Biochemist: The target is a DUF488 domain-containing protein from Actinomycetes: MDVIGIGYEGLTLPDLVSRLSALGVSRVVDVRFAARSRKRDFNKTALASGLASAGIGYTHVPALGNPPSNRPGFGGPPEALAASRAYYASLMQTPALSLVASLASREKVALLCFEADQSRCHRDVILSALS

The starting design is a 90-residue minibinder: QPPVSEAELDEFIDRMARDYSEVYGIPEAELREFFEENREVLRRFADKAGGPAGAYFLGLILFYSRFDPGIDREEAALYAQKARELLEQQ

Here is the predicted structure of the unmutated complex.
């Protein structure tokens, strides 16, 4: 199983595509609660199209999204971060994890969310569950 | 595994309604009413899953089926299959 995490904070879409290509990633699994962003190129349709132009597949798995009410803790002090990671882990869905594992058995997958710092993103909890 | 309490389910419905309202702009009261209409099914799924994760998973499926937030066909087929499997574990 070949899965990495990547955040788009501070990147343009060409920046992201360049990094994914250099890493040999063939599929992005979007783990945002909603595939929306103030960066227009990172809204679902635009993101999927930009990735497709570079031969990179796109799948949105909202079941692995971090609920908005749980997001503040990921930016908080250590106690809040630990609580928010534990809460996210308690909600994590076996069927959604199995989808990621199935995709990763066929190709190199990158889990996408916003935060550049992986320790501040729920994708880190997903990666731990898959390892 | 102990059954999910009514208080835990209340908290879960409130959180789901709030979270989906924040992201999709659907009135929180409408979402709360929707999830409340499905309370018994949510409780049964939470009980079968051994905790609130089952209620969250079914709530997500119900939300997508009613409000259609643009899930792709491959993902929708997977969720439909997994929901069917969970129901058939009866």
């Amino acid at each position: 199983m070949d899965v990495i995490g990547i955040g788009y904070e501070g990147l343009t879409l060409p920046d992201l595509v360049s990094r994914l290509s250099a890493l040999g990633v063939s599929r992005v699994v979007d783990v945002r609660f909603a595939a929306r962003s103030r960066k227009r190129d990172f809204n679902k349709t635009a993101l999927a199209s930009g990735l497709a132009s570079a031969g990179i597949g796109y799948t949105h798995v909202p079941a692995l999204g971090n609920p908005p009410s749980n997001r503040p803790g990921f930016g908080g002090p250590p106690e809040a971060l630990a609580a928010s990671r534990a809460y996210y882990a308690s909600l994590m869905q076996t069927p959604a994890l199995s989808l990621v594992a199935s995709l990763a058995s066929r190709e190199k997958v990158a889990l996408l969310c916003f935060e550049a710092d992986q320790s501040r993103c729920h994708r880190d909890v997903i990666l731990s569950a898959l390892s | 595994q102990p059954p999910v309490s009514e208080a835990e389910l209340d908290e879960f419905i409130d959180r789901m309604a709030r979270d989906y309202s924040e992201v999709y702009g659907i009135p929180e009261a409408e979402l709360r009413e929707f999830f409340e209409e499905n309370r018994e099914v949510l409780r049964r799924f939470a009980d079968k899953a051994g905790g609130p994760a089952g209620a969250y998973f079914l709530g997500l499926i119900l939300f997508y089926s009613r409000f259609d937030p643009g899930i792709d066909r491959e993902e929708a087929a997977l969720y439909a299959q997994k929901a069917r499997e969970l129901l058939e574990q009866q």

How does it sit?

Structural biologist: On binder helix 1, R15 and D19 hydrogen-bond to target S69, while Y20, V23 and Y24 cover the target loop bearing F33, A34 and R36. Helix 3 lies against target P62, A63, P67 and L91, with the following loop and helix 4 extending the contact. All structures and binding effects here are computed, with no experimental test.

Biochemist: What does I71Q do?

Structural biologist: Binder I71, in that loop, only grazes target K44. The replacement is computed to be favorable, and this mutant becomes the parent. Q71 has no lasting target contact, and binder G70 loses its backbone hydrogen bond to K44, so the contacts don't explain the gain.

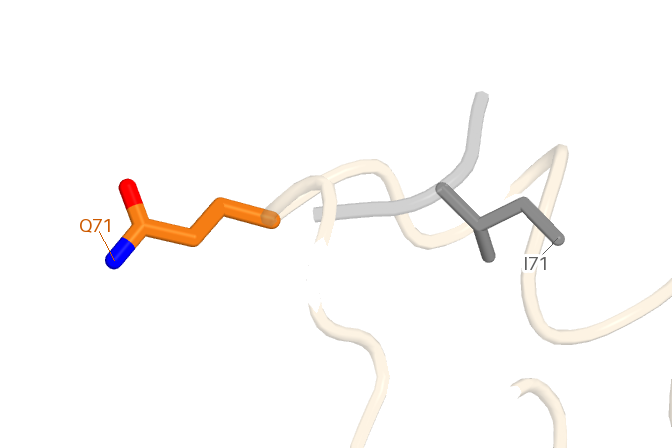
I71Q, with the old binder overlaid on the new pose, the old side chain gray and the new orange; target residues, blue in close-ups, are too distant to appear. These views use one predicted model apiece and draw its polar contacts as dashes; the text follows the consensus of the predictions, so the two can differ.

Biochemist: And D19V?

Structural biologist: Binder D19 rests against target P68 and hydrogen-bonds to both the backbone and side chain of S69. Predicted binding is far weaker, and the mutant cannot be placed reliably. Valine's side chain cannot accept hydrogen bonds, so it probably removes a polar anchor.

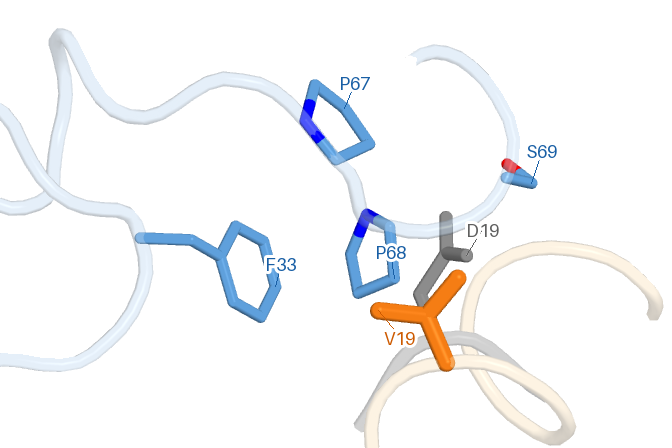
D19V overlaid on the parent's pose, with target F33, P67, P68 and S69.

Biochemist: What about R15Y together with D19Q?

Structural biologist: Both original residues hydrogen-bond to target S69, and R15 also bonds to and leans on target Y87. The modelled interface deteriorates sharply, leaving no dependable pose. Disrupted bonding around S69 is plausible, but this pair cannot apportion the blame.

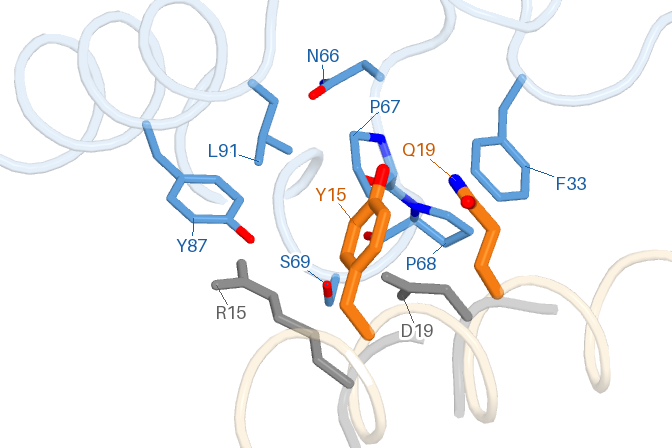
R15Y and D19Q overlaid on the parent's pose, near target P67, P68, S69 and Y87.

Biochemist: How does R15L fare alone?

Structural biologist: It removes the arginine that links target S69 and Y87. This mutant is expected to be a much weaker binder, and its placement is uncertain. Leucine may be too short and nonpolar for a site lined with hydroxyl groups.

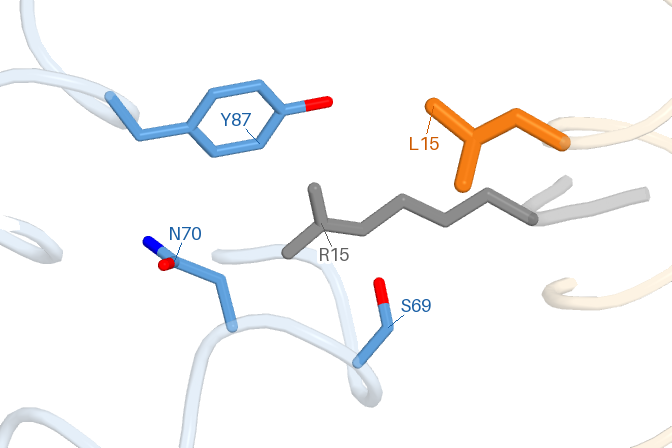
R15L beside target S69, N70 and Y87.

Biochemist: What happens with G70D?

Structural biologist: In the parent, loop residue G70 has no persistent target contact. The modelled interface improves greatly, and D70 joins Q71 in the parent. The aspartate forms a salt bridge with target K44, probably giving that positive charge a partner glycine could not supply.

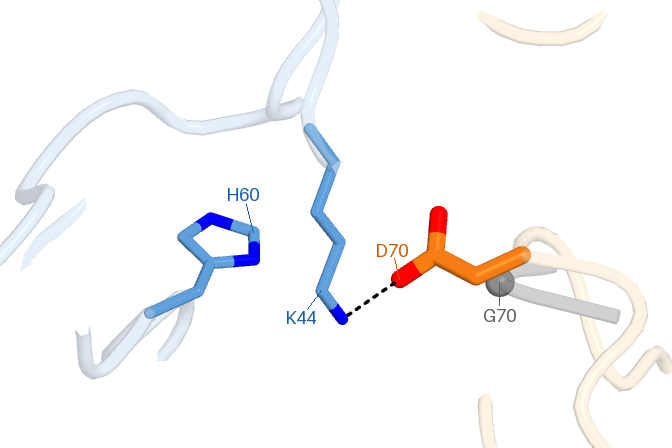
G70D with target K44 and H60.

Biochemist: And R15L on this parent?

Structural biologist: Here binder R15 lies against target S69 and Y87, hydrogen-bonding to S69. Predicted binding is weaker. L15 only brushes those residues, and binder D19 loses contact with target P67, again suggesting that leucine fills this site poorly.

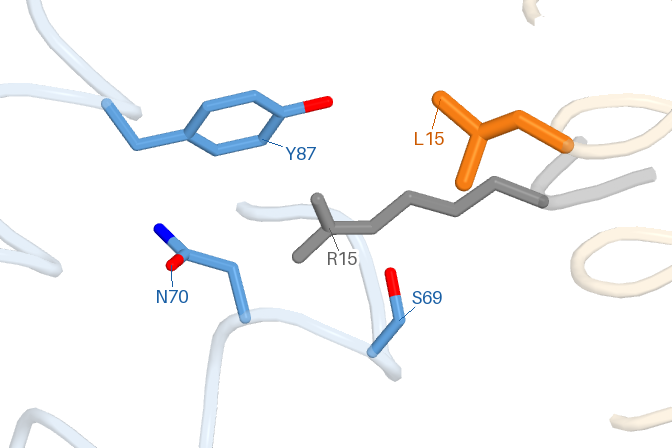
R15L in the D70 parent, with target S69, N70 and Y87.

Biochemist: What about Y24Q?

Structural biologist: Y24, on binder helix 1, sits against target A34 and R36. The replacement is computed to be strongly unfavorable, and no trustworthy pose emerges. The ring probably offers the alanine and arginine a broad packing surface that glutamine lacks.

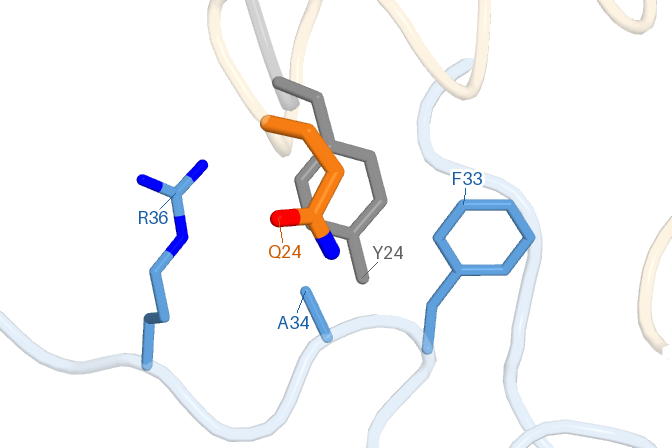
Y24Q with target F33, A34 and R36.

Biochemist: What does R15Y do by itself?

Structural biologist: It replaces the arginine touching target S69 and Y87, this time keeping binder D19. Predicted binding is much weaker, with no reliable placement. A rigid ring may be unable to follow arginine's path between those residues.

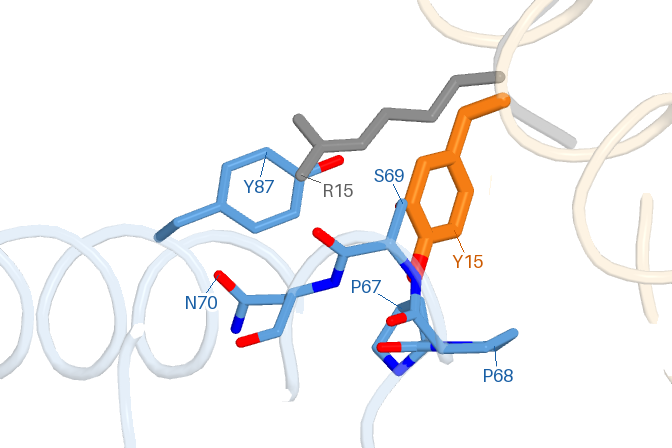
R15Y overlaid on the parent's pose, near target P67, S69 and Y87.

Biochemist: And Y20M?

Structural biologist: Y20, on binder helix 1, meets target F33. The modelled interface deteriorates severely. M20 still touches F33, but other contacts shift: binder L60 trades target P62 for F33, and binder D19 leaves target P67. An aromatic partner for F33 may hold the arrangement better than flexible methionine.

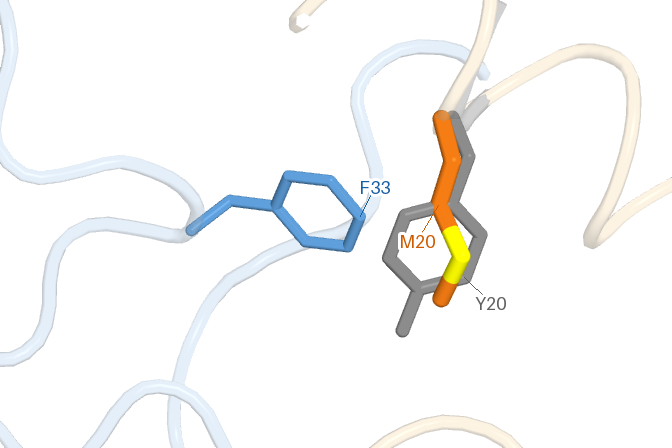
Y20M beside target F33.

Biochemist: What comes of G59T with L60V?

Structural biologist: Both lie in binder helix 3, where G59 has no stable target contact and L60 touches target P62 and A63. The mutant is expected to be a stronger binder, and both replacements pass into the parent. V60 keeps those contacts, while T59 makes no lasting one. Binder M16 now reaches target P67, and binder P52 meets target S90 and L91. The helix may settle differently, though this mutant cannot separate the two effects.

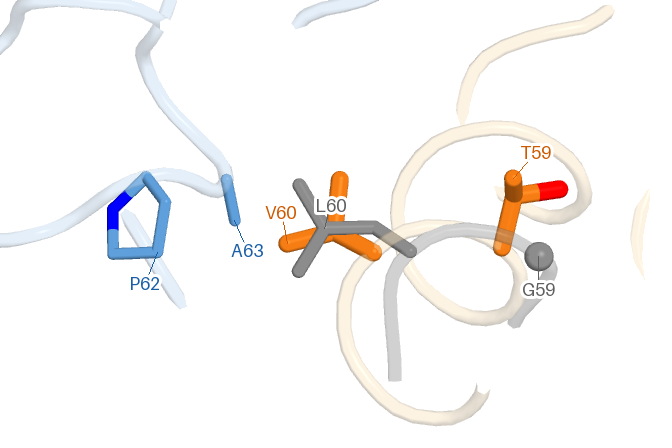
G59T and L60V with target P62 and A63.

Biochemist: How about R15W?

Structural biologist: Binder R15 now simply rests against target S69 and Y87. The replacement is computed to be unfavorable. W15 keeps both contacts, hydrogen-bonds to S69 and adds target P67 and L91, yet binder M16 and D19 lose their packing against P67. The bulky ring may gain contacts at its neighbors' expense.

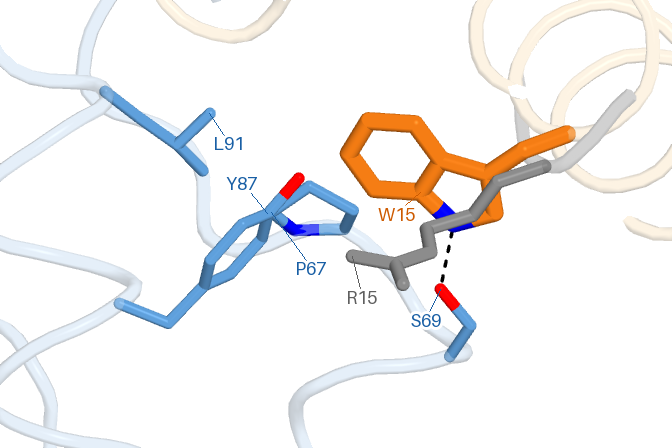
R15W with target P67, S69, Y87 and L91.

Biochemist: And Y20F?

Structural biologist: This takes the hydroxyl off the ring facing target F33. Predicted binding is essentially unchanged, so the parent keeps Y20. F20 still meets F33, although binder P52 leaves target S90 and L91. Taken with methionine, this suggests that the ring matters more than the hydroxyl.

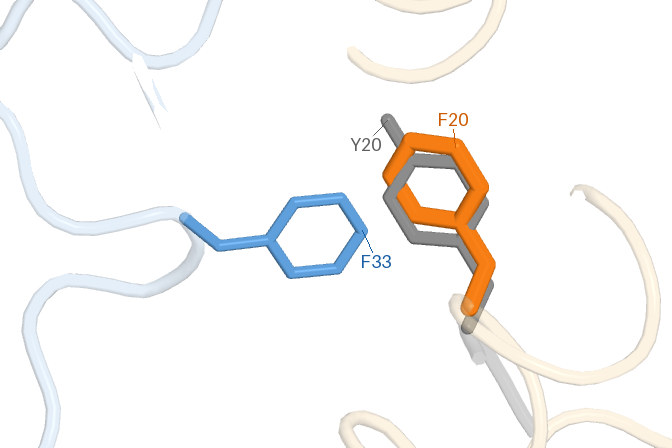
Y20F beside target F33.

Biochemist: What does D70P do?

Structural biologist: Binder D70 lies against target K44 in a salt bridge. The mutant is expected to be a far weaker binder. P70 makes no sustained target contact, and binder A53 loses its backbone hydrogen bond to target S90. Like glycine, proline lacks the charge that seems to count here, and it may also constrain the loop.

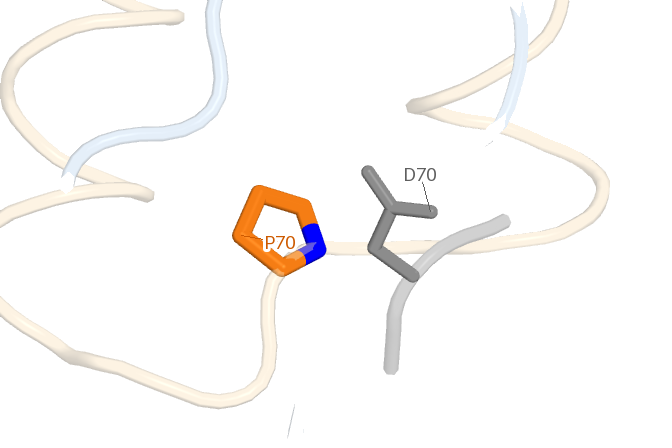
D70P, with the old binder overlaid on the new pose and no target residue near enough to draw.

Biochemist: What about A53D?

Structural biologist: A53, on binder helix 3, touches target L91 and Q93 and shares a backbone hydrogen bond with S90. The modelled interface deteriorates. D53 bonds to target S90 and touches Y87 and L91, but binder R15 loses Y87, and binder M16 and D19 lose target P67. Despite new polar contacts elsewhere, a larger, charged group here probably unsettles helix 1.

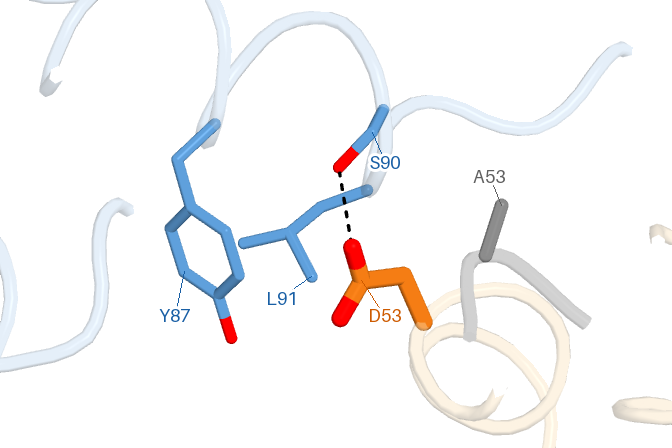
A53D, with the old binder overlaid on the new pose, near target Y87, S90 and L91.

Biochemist: And V60L, keeping T59?

Structural biologist: Binder V60 sits against target P62 and A63. Restoring leucine makes predicted binding weaker. L60 touches the same residues, but the contacts gained by binder M16 and P52 disappear. Valine therefore contributes in this background, perhaps because its smaller size lets the surrounding surfaces meet.

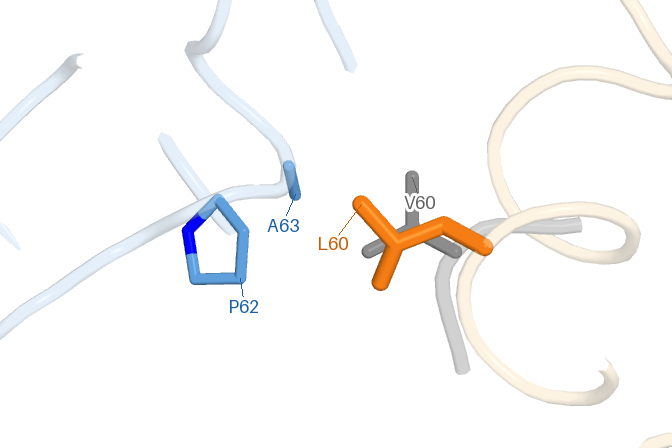
V60L with target P62 and A63.

Biochemist: How does Y79L fare?

Structural biologist: Y79, on binder helix 4, only skims target H60 and P62. The replacement is computed to be unfavorable. L79 packs against target P62 and A63, while binder D19 loses target P67 and binder P52 loses target S90 and L91. Closer local packing may shift the binder away elsewhere.

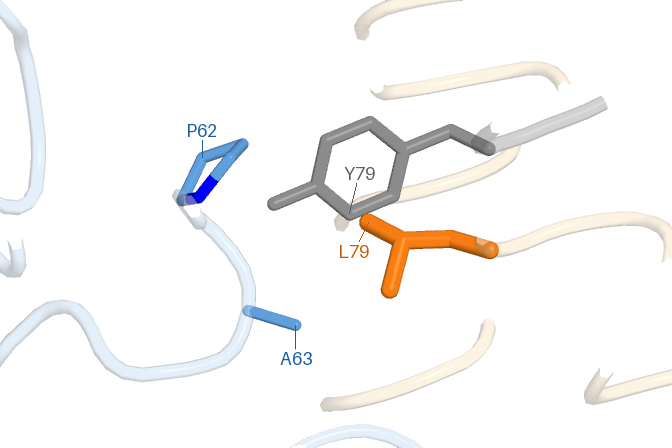
Y79L, with the old binder overlaid on the new pose, near target P62 and A63.

Biochemist: What about R15L with V60Y?

Structural biologist: Binder R15 contacts target S69 and Y87, and binder V60 contacts target P62 and A63. Predicted binding is weaker. L15 retains only S69, Y60 keeps both partners, and binder M16 and P52 lose their contacts. Reduced reach at 15 and added bulk at 60 could each contribute.

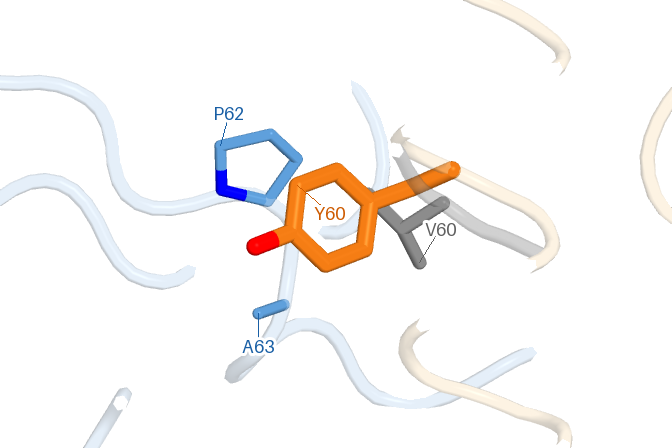
V60Y with target P62 and A63.

Biochemist: Which design comes out best overall?

Structural biologist: The one carrying G59T, L60V, G70D and I71Q. Its interface is confidently modelled, and it is expected to be a far stronger binder than the start. Its sequence is: QPPVSEAELDEFIDRMARDYSEVYGIPEAELREFFEENREVLRRFADKAGGPAGAYFLTVILFYSRFDPDQDREEAALYAQKARELLEQQ

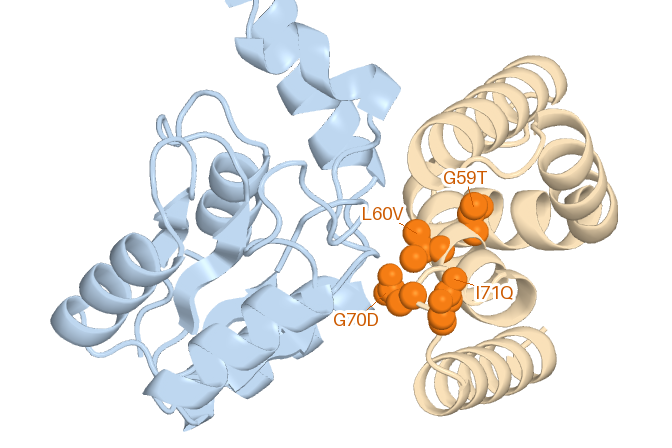
The final complex, with the target pale blue, the binder pale orange and side chains that differ from the start as orange spheres.

Biochemist: So what does this target want from a binder?

Structural biologist: On helix 1, the predictions favor arginine at 15 against target S69 and Y87, and aspartate at 19 to hydrogen-bond with S69. They also favor tyrosine or phenylalanine at 20 against target F33, and tyrosine at 24 against target A34 and R36. Elsewhere they prefer small alanine at 53 beside target S90 and L91, compact valine at 60 over target P62 and A63, and aspartate at 70 to pair with target K44.

They disfavor leucine or aromatic rings at 15, valine at 19, losing the rings at 20, 24 or 79, aspartate at 53, extra bulk at 60 and losing the charge at 70. In these models, a new local contact often fails to help when packing around target P67 is lost.